# Fitting a minibinder to a YbaK/EbsC family protein

How do you grip a surface where greasy side chains lie among charges of both signs? A binder has to cover the hydrocarbon without stranding a charge or pressing like against like. That is the problem posed by this YbaK/EbsC family protein from unclassified Candidatus Bathyarchaeota.

Here is the target: MFNHSLESFLQSKGVKFKVLAFKGSTITVEDAVKQLKVPKERIIKSILFVDEKGLPVLAVVTGDHRVDEEKLAKACGAKKVRKARPKAVKNITGYEVGALPPLGHKKPIKTFIDPKVMKYETVFGGGGAINKLLEIDPQDLKRLTNATIATISMK

And here is our 91-residue starting binder: MSIKEIEKEVISLLYEIFGGLAERFEILDVKVSVDEKKEKIYATVLIFDKEENRERNAYYEYDLKPDDNGDFYRRRGYLELSNGELEEVDF

Computed backbone of the complex, before any changes:
């Protein structure tokens, strides 16, 4: 059995988490806010980038901000980063755009987390399907991804 | 690449994006324009939102020139909200 399930991955790590399933899509931050009734700051976005050499970098930011590509490039020591194309997202992570969780990918990905993500005891991110969200402690997220905390967002 | 080839590539990319979101969104129309002076590509995607049961616009912007890796255009995306404002999206 291949380990494609986000839930199976997280259970194997022994962390507290919830995968919440909804009748409708949770693709956008607006959708997640409607479903959860939590502030945008507790919603996190996981966005895959590639550097000038084609190496993947994952950025995790709060829902009320977007990734600053120049800050991300500086944080990871790259000259330049750009969003990965949808096909590359699926090939690298195993997930479609709109469903991408912050962890549990096909292979480990170099990950940068904006400090604002660490503000709350739990955050909500992509849950592996367009109608699912993952609730997790951002401290567990940082530990399990071996992520670097860096200022990578802008308003 | 010619302007027509650029338009074809952007249209293909947009169908790739919304193909991954087909449980919610269906493309109704795609319009692409190239602004050579500003060195930008703009796209408007008219989608049907199956959950909100209405048409919505998505707007995309790409750089006209290829990046340093040769082939990929940098982009931003926005989705029209019900109040007329735009929300930046990651798809």
């Amino acid at each position: 059995m291949f380990n494609h399930s986000l839930e199976s991955f997280l259970q194997s790590k022994g962390v507290k988490f919830k995968v919440l399933a909804f009748k409708g899509s949770t693709i956008t931050v607006e959708d997640a806010v409607k479903q959860l009734k939590v502030p945008k700051e507790r919603i996190i976005k996981s966005i895959l980038f590639v550097d000038e050499k084609g190496l993947p970098v994952l950025a995790v930011v709060t829902g009320d901000h977007r990734v600053d590509e120049e800050k991300l490039a500086k944080a990871c020591g790259a000259k330049k980063v750009r969003k990965a194309r949808p096909k590359a997202v699926k090939n690298i992570t195993g997930y479609e755009v709109g469903a991408l969780p912050p962890l549990g990918h096909k292979k480990p990905i170099k990950t940068f987390i904006d400090p604002k993500v660490m503000k709350y005891e739990t955050v909500f991110g992509g849950g592996g399907a367009i109608n699912k969200l993952l609730e997790i402690d951002p401290q567990d997220l940082k530990r399990l991804t071996n992520a670097t905390i860096a200022t990578i967002s802008m308003k | 690449m010619s302007i027509k080839e650029i338009e074809k590539e952007v249209i293909s990319l947009l169908y790739e994006i919304f193909g991954g979101l087909a449980e919610r969104f269906e493309i109704l129309d795609v319009k692409v324009s190239v602004d050579e002076k500003k060195e930008k590509i703009y796209a408007t995607v008219l989608i049907f939102d199956k959950e909100e049961n209405r048409e919505r616009n998505a707007y995309y912007e790409y750089d006209l020139k290829p990046d340093d890796n040769g082939d990929f255009y940098r982009r931003r995306g926005y989705l029209e909200l019900s109040n007329g404002e735009l929300e930046e999206v990651d798809f």

The structures and binding changes we discuss are all computed, and none has been checked by measurement. Each mutant is built on the best design so far, the incumbent, and compared with it. Substitutions always refer to the binder.

## Around the target's Ser25 and Ile27

We begin with E23K/E51K/F91W, which probably leaves the binder holding on far less tightly, according to the prediction. Lys23 still meets the target's Ile130, and Trp91 its Ile27 and Val97. In a binder loop, Glu51 lay against the target's Gly24 and Ser25, making hydrogen bonds to the serine. Lys51 keeps the backbone bond and finds the target's Asp31, but loses the rest. The pose shifts too, and we cannot blame any one substitution.

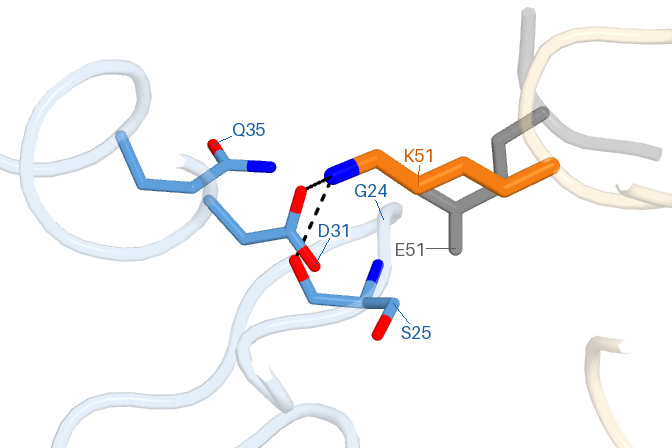
E51K beside the target's Gly24, Ser25 and Asp31, with the old side chain gray, the new one orange and target residues blue. Here and below, any dashes link polar atoms that lie close in one sampled model; some don't hold up in repeat predictions, and the text doesn't count them.

Swapping in L21Q/E52K/F72Y is expected to give a weaker binder. Leu21, in the first helix, covered the target's Ile27 and Val97; glutamine trades that hydrophobic packing for a backbone hydrogen bond to Val97. Lys52 turns a salt bridge with the target's Lys34 into a repulsion, while Tyr72 loses a faint contact. The first two changes are both plausible costs.

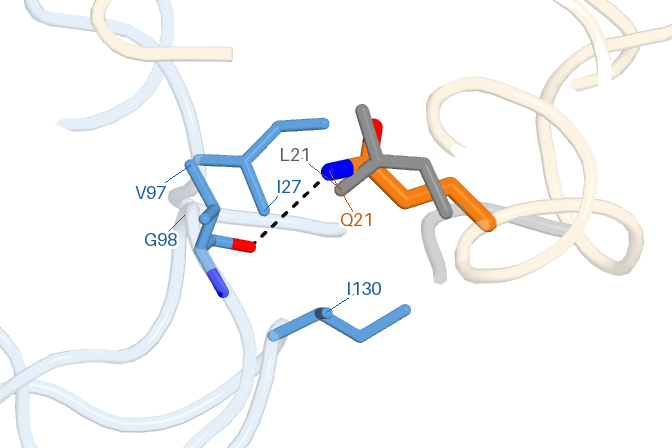
L21Q with the target's Ile27, Val97 and Gly98.

## Loops and edges of the site

Predicted binding after D68M: sharply reduced, with no reliable pose. The binder's loop residue Asp68 only grazed the target's Lys80. An acid may suit that positive neighbourhood better than methionine, but so light a contact hardly explains so large an effect.

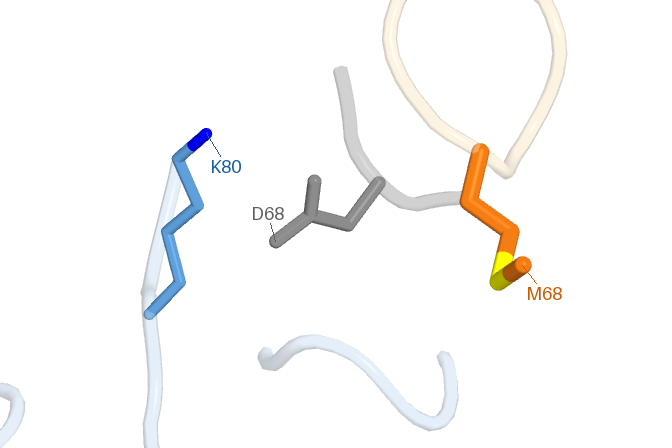
D68M near the target's Lys80, laid onto the incumbent's pose.

Next, E51Y/L79P/L81I probably loosens the modelled grip a great deal, and the binder cannot be placed with confidence. Glu51 had its hydrogen bonds to the target's Ser25; in the fourth strand, Leu79 brushed the target's Thr28 and Leu81 rested on its Glu30. Proline lacks the backbone NH that strands use for pairing, so the fold itself may suffer.

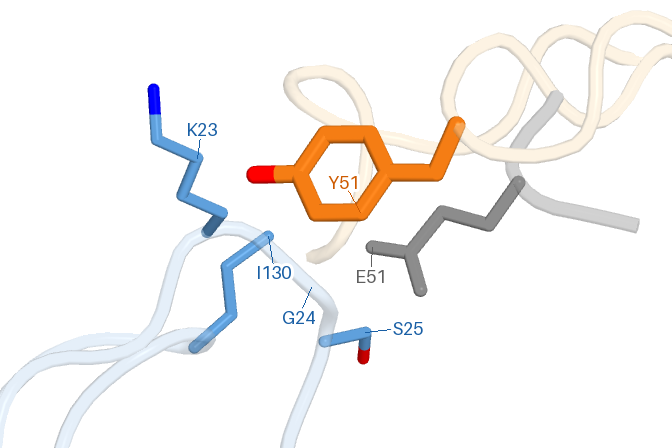
E51Y with the target's Lys23, Gly24 and Ser25.

With E16R/E88Q/V89A we predict a much weaker binder, again without a dependable pose. Glu16 paired with the target's Arg85, and Glu88 with its Arg66, while Val89 skimmed its Lys83. Reversing one acid and neutralizing another plausibly works against this basic surface.

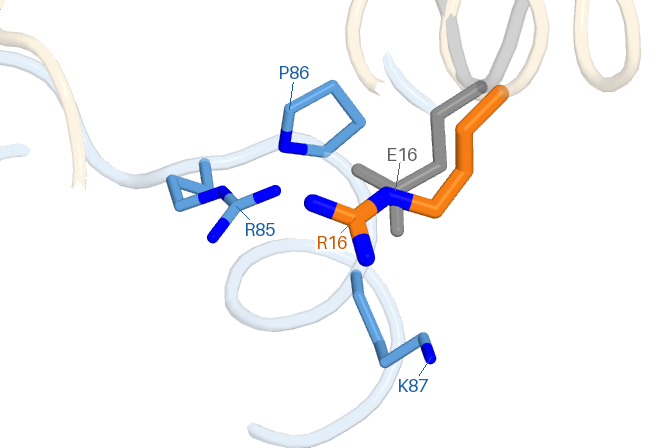
E16R near the target's Arg85, Pro86 and Lys87, overlaid on the incumbent's pose.

For E16D/E51W/D90E, the tentative prediction is reduced binding. Near the binder's tail, Glu90 keeps contact with the target's Ile47 and adds salt bridges to its Lys45 and Lys83. But the shorter Asp16 gives up the bridge to the target's Arg85, and Trp51 lies on its Lys23 and Gly24 without the Ser25 hydrogen bonds. New salt bridges do not guarantee a net gain.

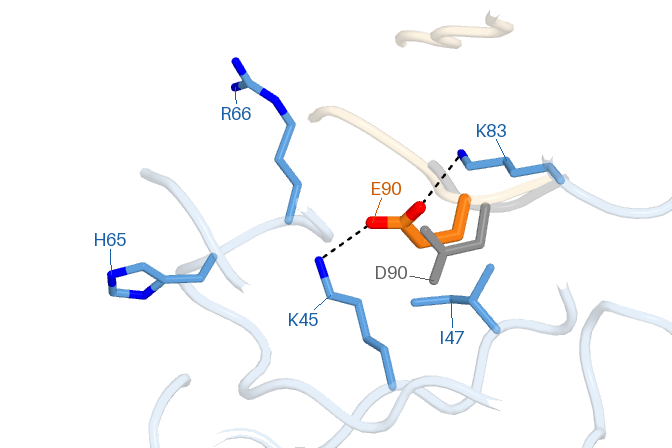
D90E with the target's Lys45, Ile47 and Lys83.

N69Q probably leaves the binder far less firmly attached, and the prediction settles on no trustworthy pose. The binder's loop residue Asn69 had only a glancing contact with the target's Arg82. Glutamine adds just one methylene, and the contacts do not explain the result.

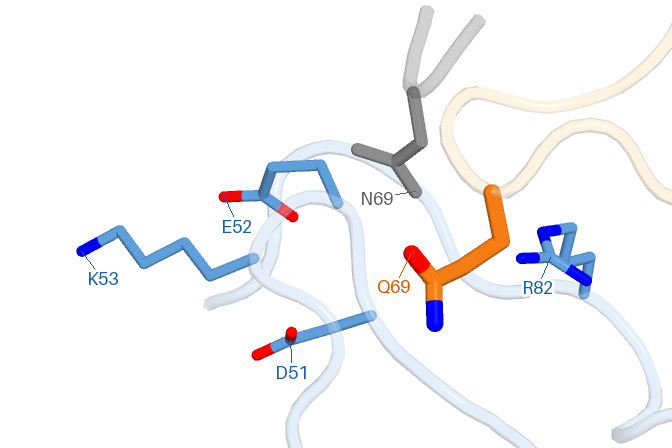
N69Q near the target's Arg82, superimposed on the incumbent's pose.

Bringing in D67K/V89E/D90W should make a much weaker binder, by prediction, and the pose is uncertain. Asp67 formed a salt bridge with the target's Arg82, where lysine would bring a like charge. Glu89 replaces a light touch on the target's Lys83, and Trp90 puts a bulky ring where a small acid met its Ile47. Charge, crowding or both could be responsible.

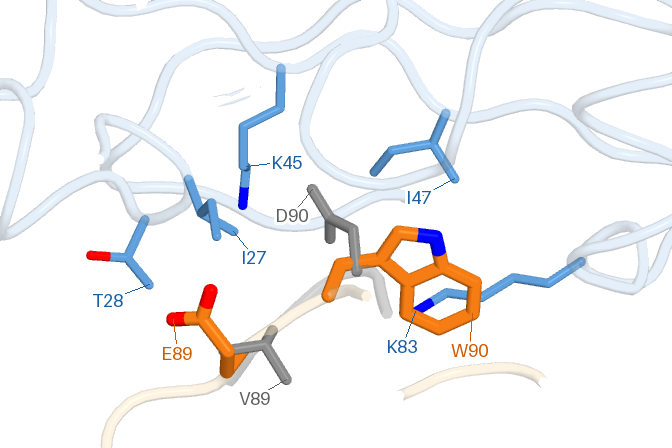
D90W and V89E near the target's Lys45, Ile47 and Lys83, laid onto the incumbent's pose.

## The first helix and its neighbouring loops

Computed binding after E16F/F25L/L81S: reduced. Phe16 lies against the target's Pro86 and Lys87 but cannot pair with its Arg85. Leu25 makes fuller contact with the target's Ile27, while little Ser81 scarcely reaches the Glu30 that leucine covered. The binder's Asp67 also loses its salt bridge, so the losses seem to outweigh the added packing.

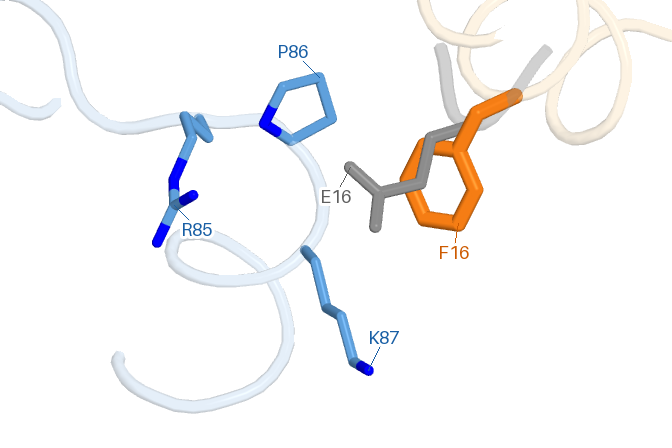
E16F with the target's Arg85, Pro86 and Lys87.

E16D/R24H/R56Y probably weakens the computed binding greatly, leaving no convincing pose. Besides shortening Glu16, it replaces Arg24, which lay along the target's Ser25 and Ile27 and paired with its Asp31. Histidine, shorter and mostly neutral, is unlikely to do both jobs. Arg56 had only brushed the target's Glu30.

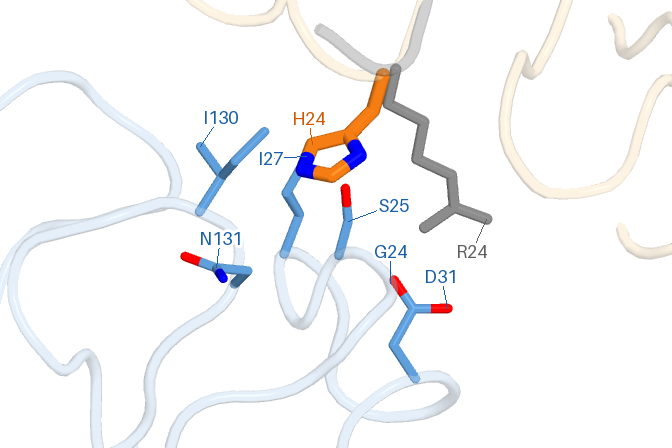
R24H near the target's Ser25, Ile27 and Asp31, overlaid on the incumbent's pose.

Swapping in E16D/D68E/N69L is predicted to give a stronger binder. Asp16 loses the bridge to the target's Arg85 and rests on its Pro86. In the loop, two marginal contacts become substantial: the longer Glu68 reaches the target's Lys80 for a salt bridge, and Leu69 packs against its Arg82, whose stem offers a hydrocarbon surface. Since E16D also appeared in two losing mutants, the loop is the likelier source of the gain, though nothing isolates it. This is our new incumbent, and all three substitutions carry forward.

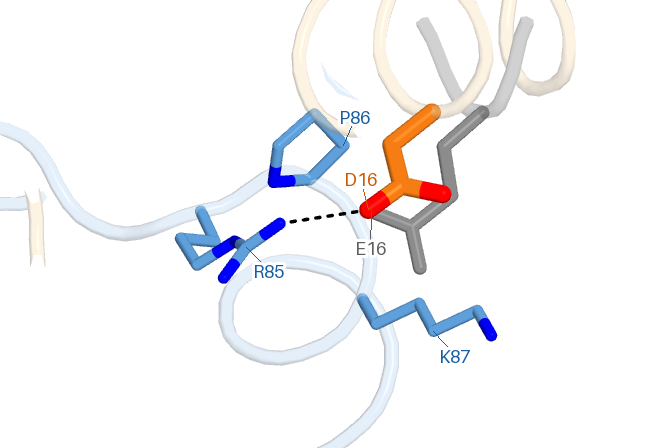
E16D with the target's Arg85, Pro86 and Lys87.

Expected binding after Y15E: reduced. Neither tyrosine nor glutamate at this helix position keeps steady contact with the target, so the contacts offer no explanation. Perhaps the ring supports the binder's own structure.

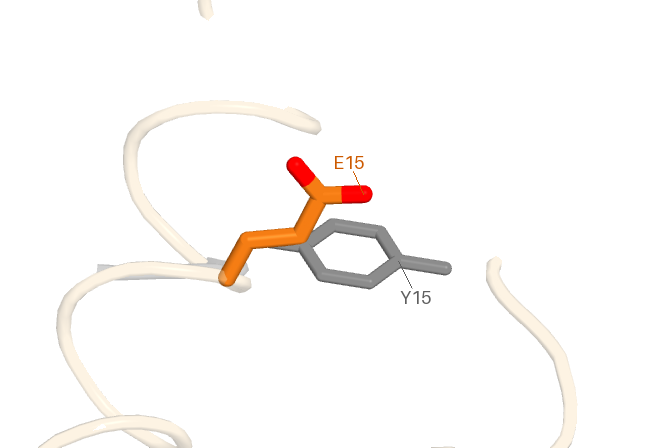
Y15E, with no target residue near enough to draw.

E51L/L69G/Y73H probably leaves the modelled binder holding less tightly. Leu51 keeps the packing on the target's Gly24 and Ser25 but has no side-chain group for hydrogen bonding. Gly69 lets go of the target's Arg82, and His73 loses the packing and hydrogen bond that Tyr73 made with the target's Glu69. Any of these losses could matter.

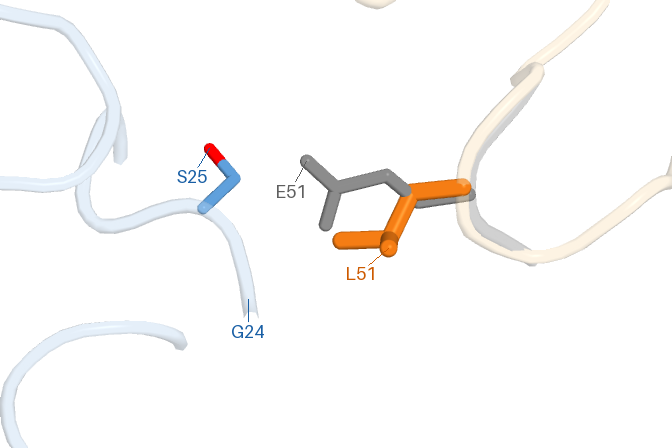
E51L with the target's Gly24 and Ser25.

Introducing G20A is expected to make a stronger binder. Gly20, in the first helix, just grazed the target's Glu96; alanine lightly touches its Pro86 and Val97 as well. The methyl may fill a little space, and alanine generally steadies a helix better than glycine. The gain comes even though the binder's Glu52 loses its bridge to the target's Lys34. Ala20 joins the incumbent.

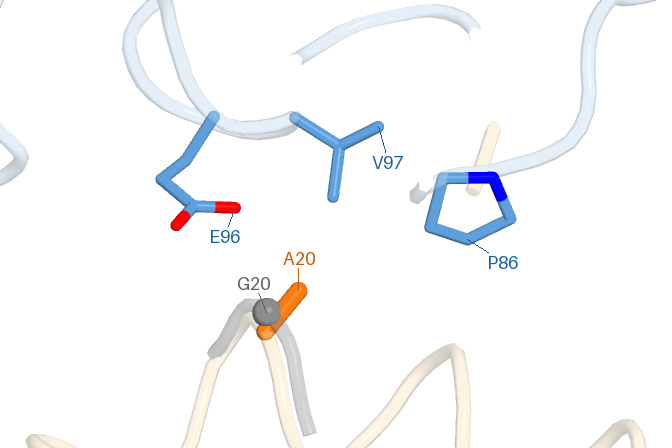
G20A with the target's Pro86, Glu96 and Val97.

## The hydrophobic patch and the binder's tail

For E23W/E51N/F91Y, predicted binding is greatly reduced. Trp23 spreads from the target's Ile130 onto its Ser25 and Ile27, while the binder's Leu21 and Arg24 both lose Ile27. Asn51 drops the Ser25 hydrogen bonds, and Tyr91 only skims the target's Ile27 and Thr28, where phenylalanine sat firmly. The large indole may displace useful neighbours, but the three effects are entangled.

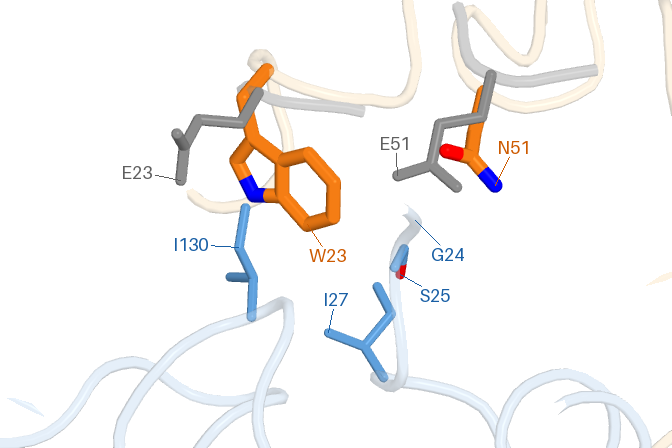
E23W and E51N with the target's Gly24, Ser25, Ile27 and Ile130.

D16S/A20S/F91V probably leaves a far looser complex in the prediction. Ser16 loses a faint touch on the target's Pro86, and Ser20 keeps only a slight contact with its Glu96. Val91 meets the target's Val97 but leaves Ile27 and Thr28, and the binder's Leu21, Glu23 and Arg24 each lose packing. A smaller residue at the tail may let this whole cluster loosen.

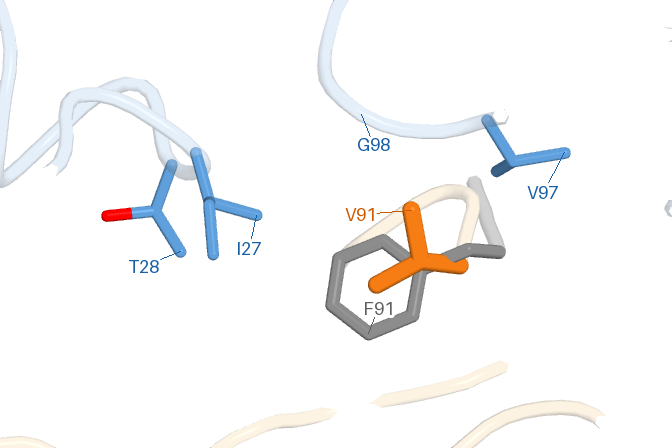
F91V with the target's Ile27, Thr28 and Val97.

## What this target asks of a binder

The best design overall carries E16D/G20A/D68E/N69L. It is predicted to bind far better than the starting design, and its modelled interface is confident.

Its sequence: MSIKEIEKEVISLLYDIFGALAERFEILDVKVSVDEKKEKIYATVLIFDKEENRERNAYYEYDLKPDELGDFYRRRGYLELSNGELEEVDF

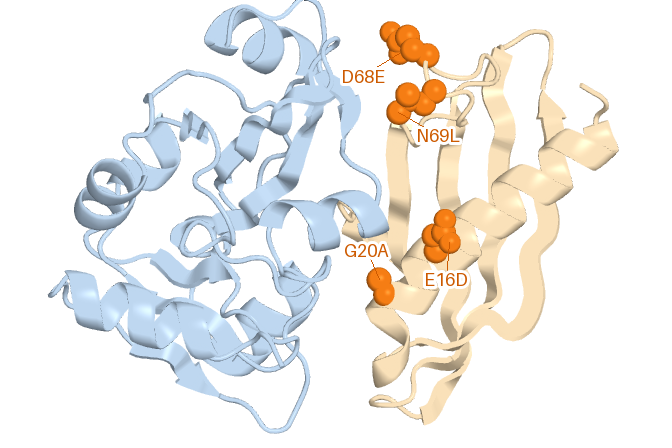
The final complex, target pale blue and binder pale orange, with side chains that differ from the start as orange spheres.

The predictions favor a hydrophobic centre: the binder's Leu21 and Phe91 over the target's Ile27, Val97 and Thr28, Ile17 on its Pro86, and a small alanine at binder position 20. Beside that centre, they favor Arg24 pairing with the target's Asp31 and Glu51 hydrogen bonding to its Ser25. Every mutant that replaces Glu51 or Phe91 fares worse, although neither is ever changed alone.

Around the edge, they favor acids facing the target's bases: Glu68 with Lys80, Asp71 with Arg85, Glu88 with Arg66 and Asp90 with Lys45. The binder's Tyr73 and Arg75 attend to the target's Glu69, and its Glu87 hydrogen bonds to Thr28 and the adjoining backbone. Leucine is the favored residue tried at binder position 69, though its packing on Arg82 does not persist in the final model.

What they discourage is placing positive charge against the target's lysines and arginines, making the hydrophobic contacts polar, and giving up hydrogen bonds for bulk. Even positions with little or no contact, such as the binder's 15, 68 and 69, deserve care, because a single substitution at each is enough to weaken predicted binding.